Antibody Fv candidates against a bacterial dihydroneopterin aldolase

Target, 7,8-dihydroneopterin aldolase from Pseudomonadota: MTLKNVLKLNSLRSETDLINKKSGYDLIFLNDFTLQANVGVYKHEKEKSQPIKINVVAKVRNPKKINDNNLQSVVCYNQISKKIKKIIKSGHTILLEKLAEKIFQECFKNKRIETMKIRLEKPEAIEGAAGAGIEVERSRIEK
Starting antibody Fv, heavy chain (HC) and light chain (LC): VH: EVQLVESGGGLVQPGGSLRLSCAASEFTFRFLGESWVRQAPGKGLEWVSVIYYLDDTHYADSVKGRFTISRDNSKNTLYLQMNSLRAEDTGVYYCARDVSPESVYWGQGTLVTVSS VL: DIQMTQSPSSLSASVGDRVTITCQASQDVDSYFNWYQQKPGKAPKLLIFDVSSLQTGVPSRFSASGSGTDFTFTISSLQPEDIATYYCHQYEEDIETFGQGTRLEIK

This is the structural model for those sequences.
Amino acid sequence: MTLKNVLKLNSLRSETDLINKKSGYDLIFLNDFTLQANVGVYKHEKEKSQPIKINVVAKVRNPKKINDNNLQSVVCYNQISKKIKKIIKSGHTILLEKLAEKIFQECFKNKRIETMKIRLEKPEAIEGAAGAGIEVERSRIEK
Amino acid sequence: EVQLVESGGGLVQPGGSLRLSCAASEFTFRFLGESWVRQAPGKGLEWVSVIYYLDDTHYADSVKGRFTISRDNSKNTLYLQMNSLRAEDTGVYYCARDVSPESVYWGQGTLVTVSS
Amino acid sequence: DIQMTQSPSSLSASVGDRVTITCQASQDVDSYFNWYQQKPGKAPKLLIFDVSSLQTGVPSRFSASGSGTDFTFTISSLQPEDIATYYCHQYEEDIETFGQGTRLEIK
């Protein structure tokens, strides 16, 4: 199963491509979406916002055909960005893991989002590092 | 295959209370919304309430403040606590679970009658 | 809240007839739109999801189209087992809405 686990990691990208071709899914993404956020456990983090860099990849079921009268289907990444902004604005979150779970829950209310991978980085948290953070992937049908 | 079974309906006087249950045959997926939908005799379907992960709940205006949706994941059971019942709350109450746009599961319903 | 208005409220037709039901949403619901069938004493059954996609096991005489605010449901050749009430349904946001229903009977 070790080879299968490696193939599973690589096949996630490949499987997503195949699913998009066969079943009408798109990949939607936000790259380096940077917001000022109240996040962290330390006193200075509770007193002052810091930049958080956010990367999202979502597998989204598309309608079978996009047309001029159906513009909302092509702006799904705008809806994701709005939800993230609202969550970040809503108050202080101690753990990046908790912030990610809030983002997943709000985004998965859109029943067309099948999976999401979210990377949350604090670019200023560790001296000498370009950033530190988490990357989490969830499925809407996860148990 | 998911099977949903509602229970707890019955005859109750106006102002009374009932608690509906919806038992699922399989585990609850974390991020899914679980819903109640009702239907008055001879009338159409009316969405009532939904609960999401992290106890994020929403209600139709007609029941807000009187009904409370909840769930117990250890029992795979969804609940609807109905207080201050009125005659217009009479109907068949369905639970529903939407896994995806094409995978929607409904129970068979439980009858609530609010009458003097 | 989004209101969903179906036309007609009731309909009688003969076996073999083409039946058309329309639904209008008070706001643009994109393609987050379904059609349900409900037979007397039964729970609703999803027939068509995402505007025009037939659910598994649904006969090809059922079809639907539309986008945004205006949606149409068609039975190309009515059969006796199609006696039911039909509901349009939107699910774009947290709150879902059904149309008032169209009761379909055979003459």

The target is an enzyme of folate biosynthesis, and the sequence shown may be one domain of it. Residues were numbered sequentially along each chain, so antibody numbers may differ from standard schemes. Every structure and every outcome below was computed, not measured, and experiments might disagree.

The modelled site was strongly basic. Helices supplied the target's Gln79, Lys83, Glu101, Lys102, Phe104, Gln105, Glu106, Phe108 and Lys109; nearby strands and loops added Arg61, Lys111, Arg112, Arg138, Arg140, Ile141, Glu142 and Lys143. In the starting pose, HC Phe31 lay against Phe104 and Phe108, HC Arg30 paired with Glu101, and acidic residues of both chains faced the target's lysines and arginines: HC Asp56 and LC Asp94 with Lys109, HC Asp98 with Lys111, HC Glu102 with Arg61, and LC Asp50 with Arg112.

The first candidate carried three substitutions: lysine in place of HC Phe29, tyrosine in place of HC Pro101 and histidine in place of LC Asp30. It was far less likely to bind than the starting design, by the model, and the parent was unchanged. HC Phe29 had lain against the target's Ile141, Glu142 and Lys143, and HC Pro101 against Lys111, while LC Asp30 had no steady contact. The model gave no reliable placement for the new side chains. A lysine near Lys143 may have been repelled, but the three changes were not separated.

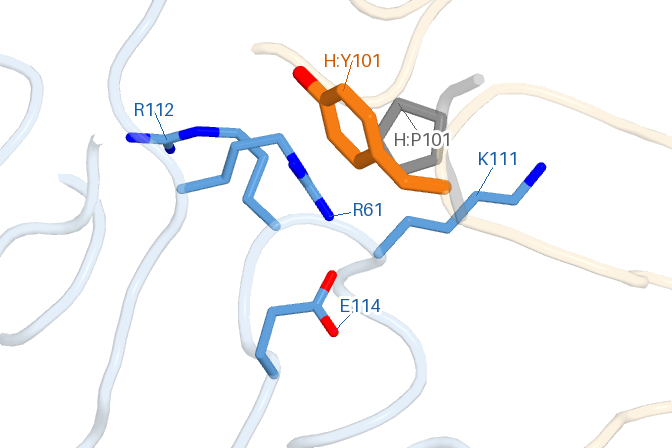
Tyrosine in place of HC Pro101, with the old side chain in gray, the new one in orange and the target's Arg61, Lys111, Arg112 and Glu114 in blue. Here and below, any dashes link polar atoms that lie close in one sampled model; the description keeps to bonds found in a majority of the models.

Next came glutamate in place of HC Asp56, together with glycine in place of LC Val29. Predicted affinity rose, and this candidate became the parent. HC Asp56 had formed a salt bridge with the target's Lys109 despite the like charge of Glu106 close by. Glu56 kept both relationships and added a hydrogen bond to Gln105, perhaps because its side chain is longer. LC residue 29 touched nothing before or after, and LC Asp94 now also rested against Lys109. The pair was not split, so the gain belongs to both.

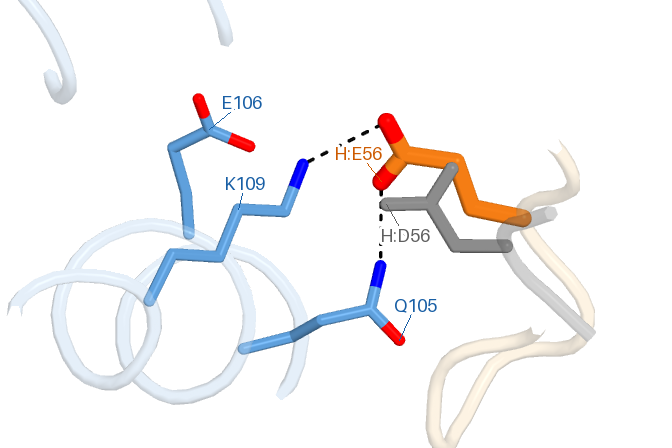
Glutamate in place of HC Asp56, near the target's Gln105, Glu106 and Lys109.

Lysine in place of HC Leu54 was tried alone. The change was computed to be unfavorable, and the parent stayed. HC Leu54 had packed against the target's Glu101, Lys102 and Gln105, and its backbone had hydrogen-bonded to Gln105. Lys54 lost all of this and ended near Lys98, a like charge. The pose shifted, and HC Tyr52 and Tyr53 also lost contacts with Gln105. A charged side chain probably could not replace leucine's nonpolar packing.

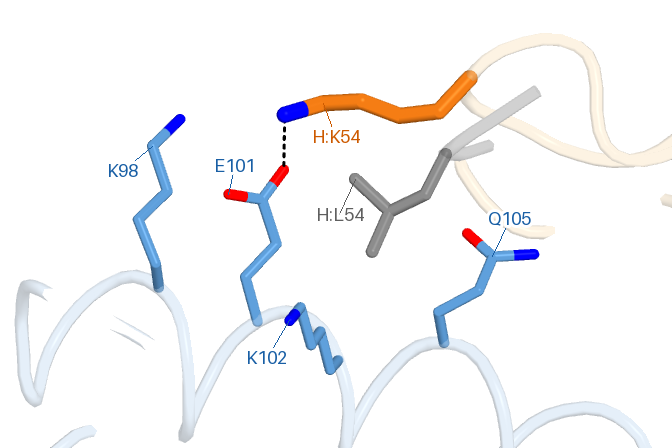
Lysine in place of HC Leu54, with the target's Lys98, Glu101, Lys102 and Gln105.

The following candidate paired leucine in place of HC Tyr52 with aspartate in place of HC Leu54. By the model it was far less likely to bind, so the parent was kept. HC Tyr52 had packed on the target's Gln105 and Lys109, beside the surface covered by HC Leu54. No dependable pose emerged for either replacement. Aspartate, like lysine before it, lacked leucine's nonpolar character, but how much each substitution contributed was unresolved here.

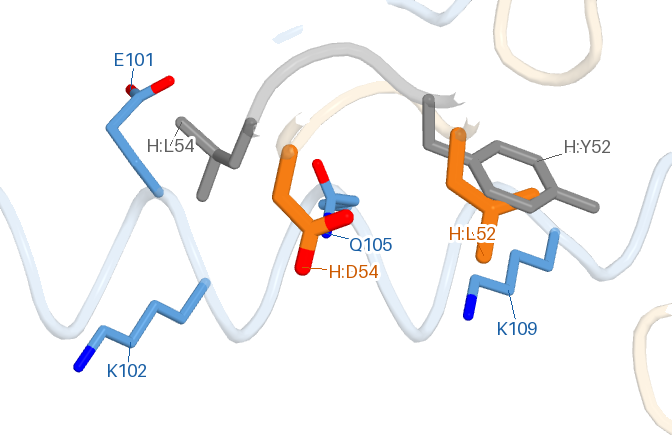
Leucine in place of HC Tyr52 and aspartate in place of HC Leu54, laid onto the earlier pose with the target's Glu101, Lys102, Gln105 and Lys109.

Two light-chain substitutions followed: isoleucine in place of LC Gly29 and aspartate in place of LC Glu92. Predicted affinity fell, and the parent remained. Neither position had a steady target contact in either version. The pose nevertheless moved, costing the backbone hydrogen bonds of HC Arg30 with the target's Glu142 and of HC Tyr53 to Gln105, as well as the packing of LC Asp94 on Lys109. The effect was therefore indirect, and the contacts do not show which change caused it.

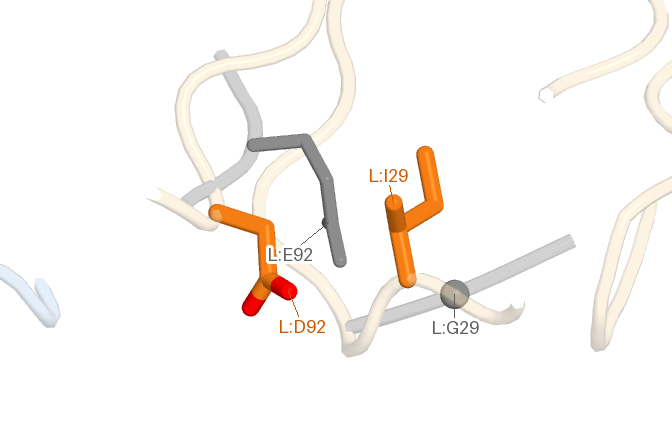
Isoleucine in place of LC Gly29 and aspartate in place of LC Glu92, with no target residue close enough to draw.

Aspartate in place of LC Ser52 was computed to be neither favorable nor unfavorable: the candidate scored about level with the parent, which was retained. Neither serine nor aspartate held a steady contact with the target, although the pose shifted somewhat. A negative charge near a basic surface brought no visible new partner here.

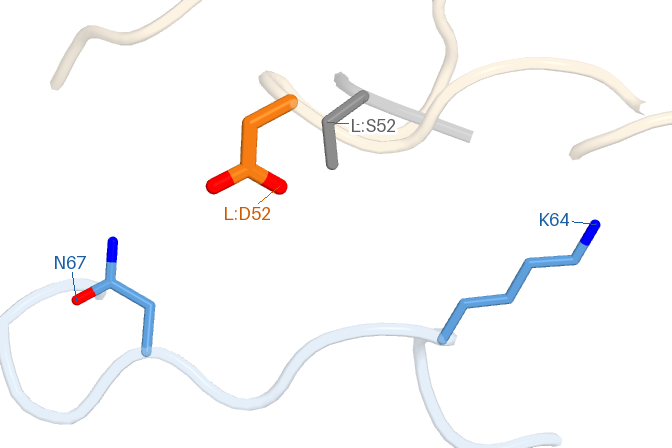
Aspartate in place of LC Ser52, with the target's Lys64 and Asn67.

Another candidate combined phenylalanine in place of HC Tyr53, asparagine in place of LC Tyr32 and valine in place of LC Tyr91. It was less likely to bind, by the model, and was not carried forward. HC Tyr53 had hydrogen-bonded to the target's Glu101; Phe53, without the hydroxyl, kept only the backbone hydrogen bond to Gln105. LC Tyr32 had packed on Lys111 and Arg112, and LC Tyr91 on Lys109, but their replacements made no steady contact. Loss of aromatic surface over these basic side chains may have contributed, though the three effects cannot be divided.

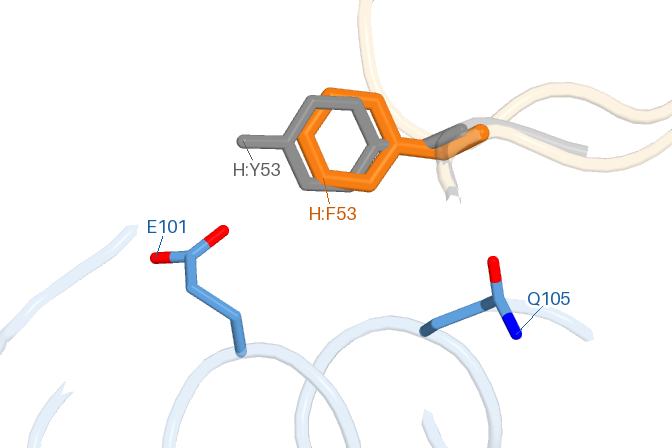
Phenylalanine in place of HC Tyr53, with the target's Glu101 and Gln105.

Isoleucine in place of HC Tyr52 was tested by itself. It was computed to be strongly unfavorable, and the parent stood. The tyrosine's packing on the target's Gln105 and Lys109 had no reliable counterpart in the new model. Because nothing else changed, the large predicted loss belongs to this position. Isoleucine, like the leucine tried earlier, is nonpolar but not aromatic, which suggests that the ring mattered.

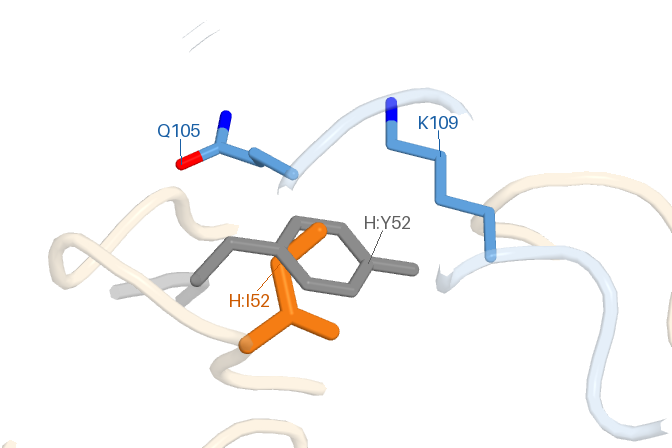
Isoleucine in place of HC Tyr52, near the target's Gln105 and Lys109.

Tryptophan in place of HC Arg30 was then joined with histidine in place of HC Tyr53. Predicted affinity fell, leaving the parent in place. HC Arg30 had made salt bridges with the target's Glu101 and Glu142, despite the nearby like charge of Arg138, and a backbone hydrogen bond with Glu142. Trp30 only packed on Glu142. His53 kept the backbone hydrogen bond to Gln105 but lost the tyrosine's bond to Glu101. Removing a positive charge that faced two acids is a plausible cause, shared with the change at HC 53.

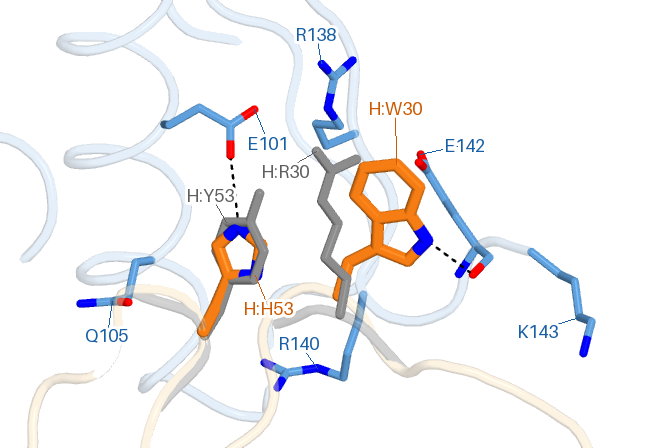
Tryptophan in place of HC Arg30 and histidine in place of HC Tyr53, with the target's Glu101, Gln105, Arg138, Arg140, Glu142 and Lys143.

The next set was valine in place of HC Phe31, glutamate in place of HC Val99 and asparagine in place of LC Asp30. By the model, this candidate was far less likely to bind, and the parent did not change. HC Phe31 had packed against the target's Phe104, Gln105, Phe108 and Arg138; Val31 held none of them steadily. HC residue 99 only grazed Arg140 and Ile141 in both versions, and LC Asp30 lost a slight touch on Gln79. HC Leu32 gained packing on Phe108, which evidently did not compensate. The smaller, non-aromatic valine is a likely contributor, but the other two changes were not excluded.

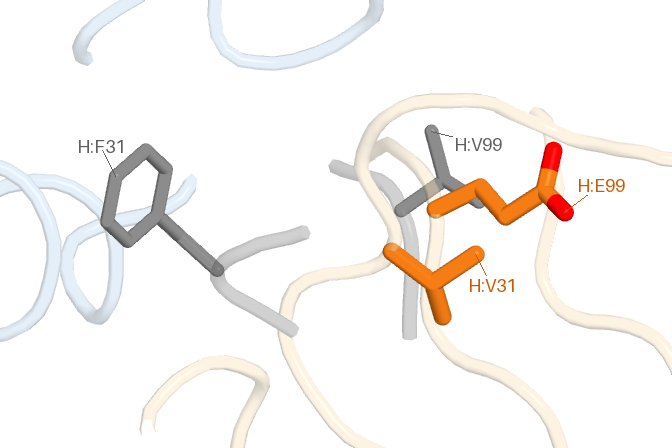
Valine in place of HC Phe31 and glutamate in place of HC Val99, the old binder laid onto the new pose, with no target residue close enough to draw.

Alanine in place of HC Pro101, made alone, left predicted affinity about the same, and the parent was kept. Both residues packed on the target's Lys111, and HC Phe29 picked up contact with Glu142 as the pose shifted. A small nonpolar side chain seemed sufficient at this position.

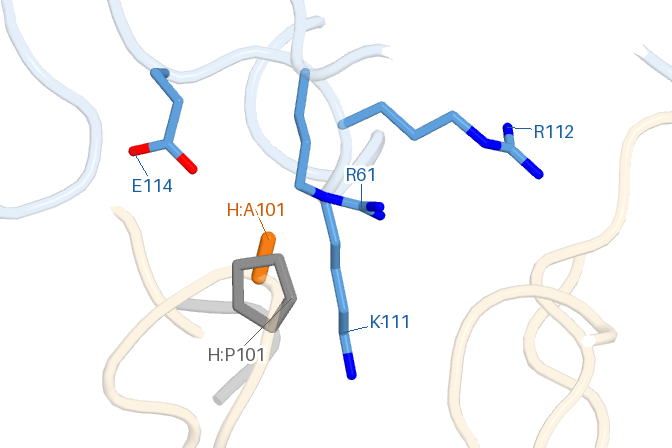
Alanine in place of HC Pro101, with the target's Arg61, Lys111, Arg112 and Glu114.

Glycine in place of HC Asp98 was paired with phenylalanine in place of LC Ser52. The combination was computed to be unfavorable and was set aside. HC Asp98 had packed on and formed a salt bridge with the target's Lys111, whereas Gly98 hardly met it. LC Phe52 gained packing on Lys64 and Lys65, yet LC Asp94 lost its packing on Lys109. The missing acid opposite Lys111 may explain the decline, although the pair was never separated.

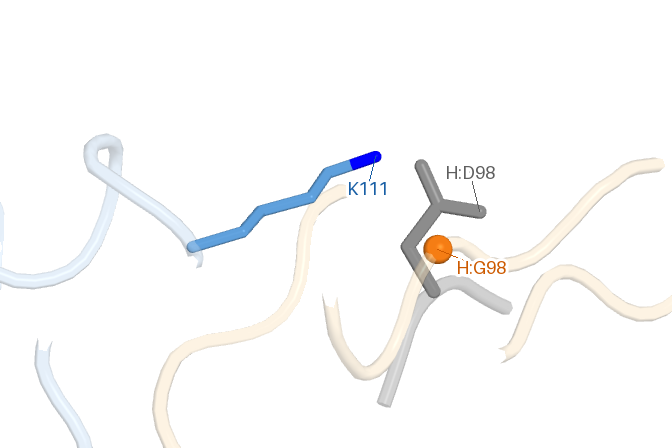
Glycine in place of HC Asp98, with the target's Lys111.

Tyrosine in place of LC Ile95 was the sole change in the next candidate. It was more likely to bind, by the model, and became the new parent. Neither residue touched the target steadily. Around it, LC Tyr91 gained a hydrogen bond to the backbone of the target's Lys109, and LC Glu93 gained a hydrogen bond to Gln79 and a salt bridge with Lys83; LC Asp94 lost its packing on Lys109. The benefit appeared to be indirect, through neighboring residues in the same loop.

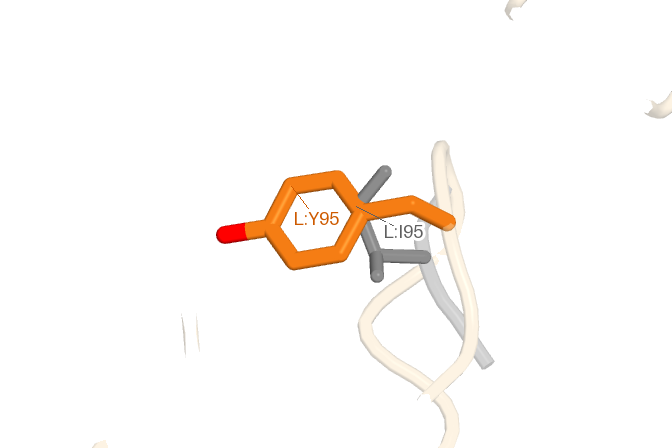
Tyrosine in place of LC Ile95, with no target residue close enough to draw.

On that parent, glutamine replaced HC Gly33, threonine replaced HC Ser100 and arginine replaced HC Ser103. Predicted affinity rose again, and the candidate was carried forward as the parent. Thr100 packed on the target's Arg140, where serine had made only slight contact; Gln33 and Arg103 made faint contacts with Lys111 and Ile141. HC Arg30 gained packing on Glu142, and HC Phe31 on Ser139 and Glu142, while HC Phe31 lost Gln105 and HC Tyr53 lost its backbone hydrogen bond there. Threonine's extra methyl group may have helped, but the three substitutions share the credit.

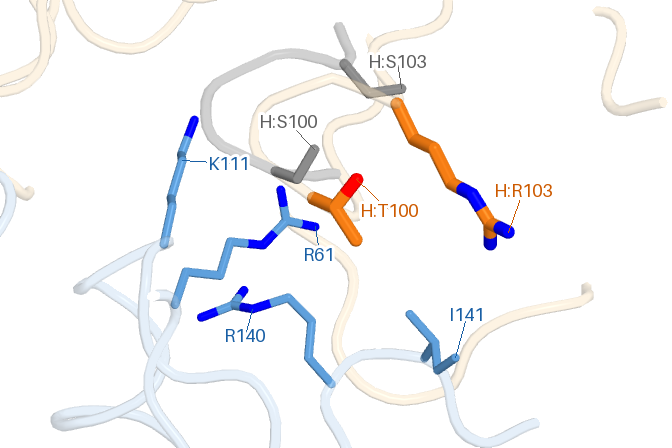
Threonine in place of HC Ser100 and arginine in place of HC Ser103, with the target's Arg61, Lys111, Arg140 and Ile141.

That candidate was the overall best, with predicted affinity far above the starting design's.

Best design, heavy and light chains: VH: EVQLVESGGGLVQPGGSLRLSCAASEFTFRFLQESWVRQAPGKGLEWVSVIYYLDETHYADSVKGRFTISRDNSKNTLYLQMNSLRAEDTGVYYCARDVTPERVYWGQGTLVTVSS VL: DIQMTQSPSSLSASVGDRVTITCQASQDGDSYFNWYQQKPGKAPKLLIFDVSSLQTGVPSRFSASGSGTDFTFTISSLQPEDIATYYCHQYEEDYETFGQGTRLEIK

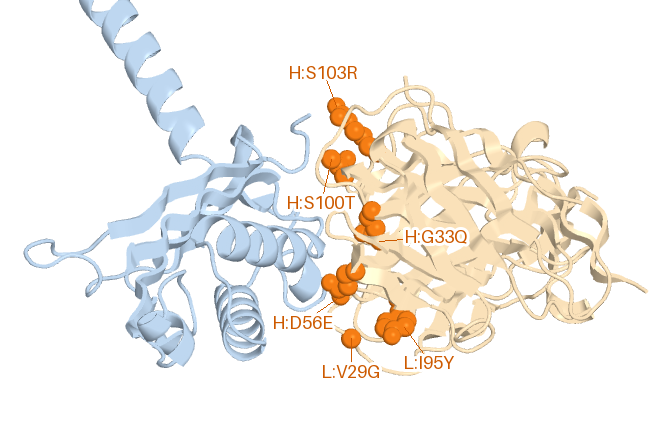
The whole complex, with the target in pale blue, the binder in pale orange and the side chains that differ from the start as orange spheres.

Taken together, the predictions favored a binder that matched a basic surface with acids and kept its aromatic and nonpolar contacts. HC 52 gave the clearest lesson: tyrosine was preferred, and isoleucine alone was strongly unfavorable. HC 54 favored leucine over lysine, with aspartate also doing poorly in a pair. An aromatic residue at HC 31, arginine at HC 30 and tyrosine at HC 53 were supported less firmly, since their replacements were tested in combinations.

Acids were favored opposite the target's lysines and arginines: glutamate at HC 56 for Lys109, aspartate at HC 98 for Lys111, HC Glu102 for Arg61, LC Asp50 for Arg112, and LC Glu93 and Asp94 for Lys83 and Lys109. Of these, only HC 56 and HC 98 were varied, each alongside another change. HC 101 tolerated proline or alanine. LC tyrosines at 32 and 91 appeared useful over the basic patch, and tyrosine at LC 95 helped without touching the target. The predictions advised against placing lysine at HC 54, trading HC Tyr52 for an aliphatic residue, or assuming that positions without contacts are free to change.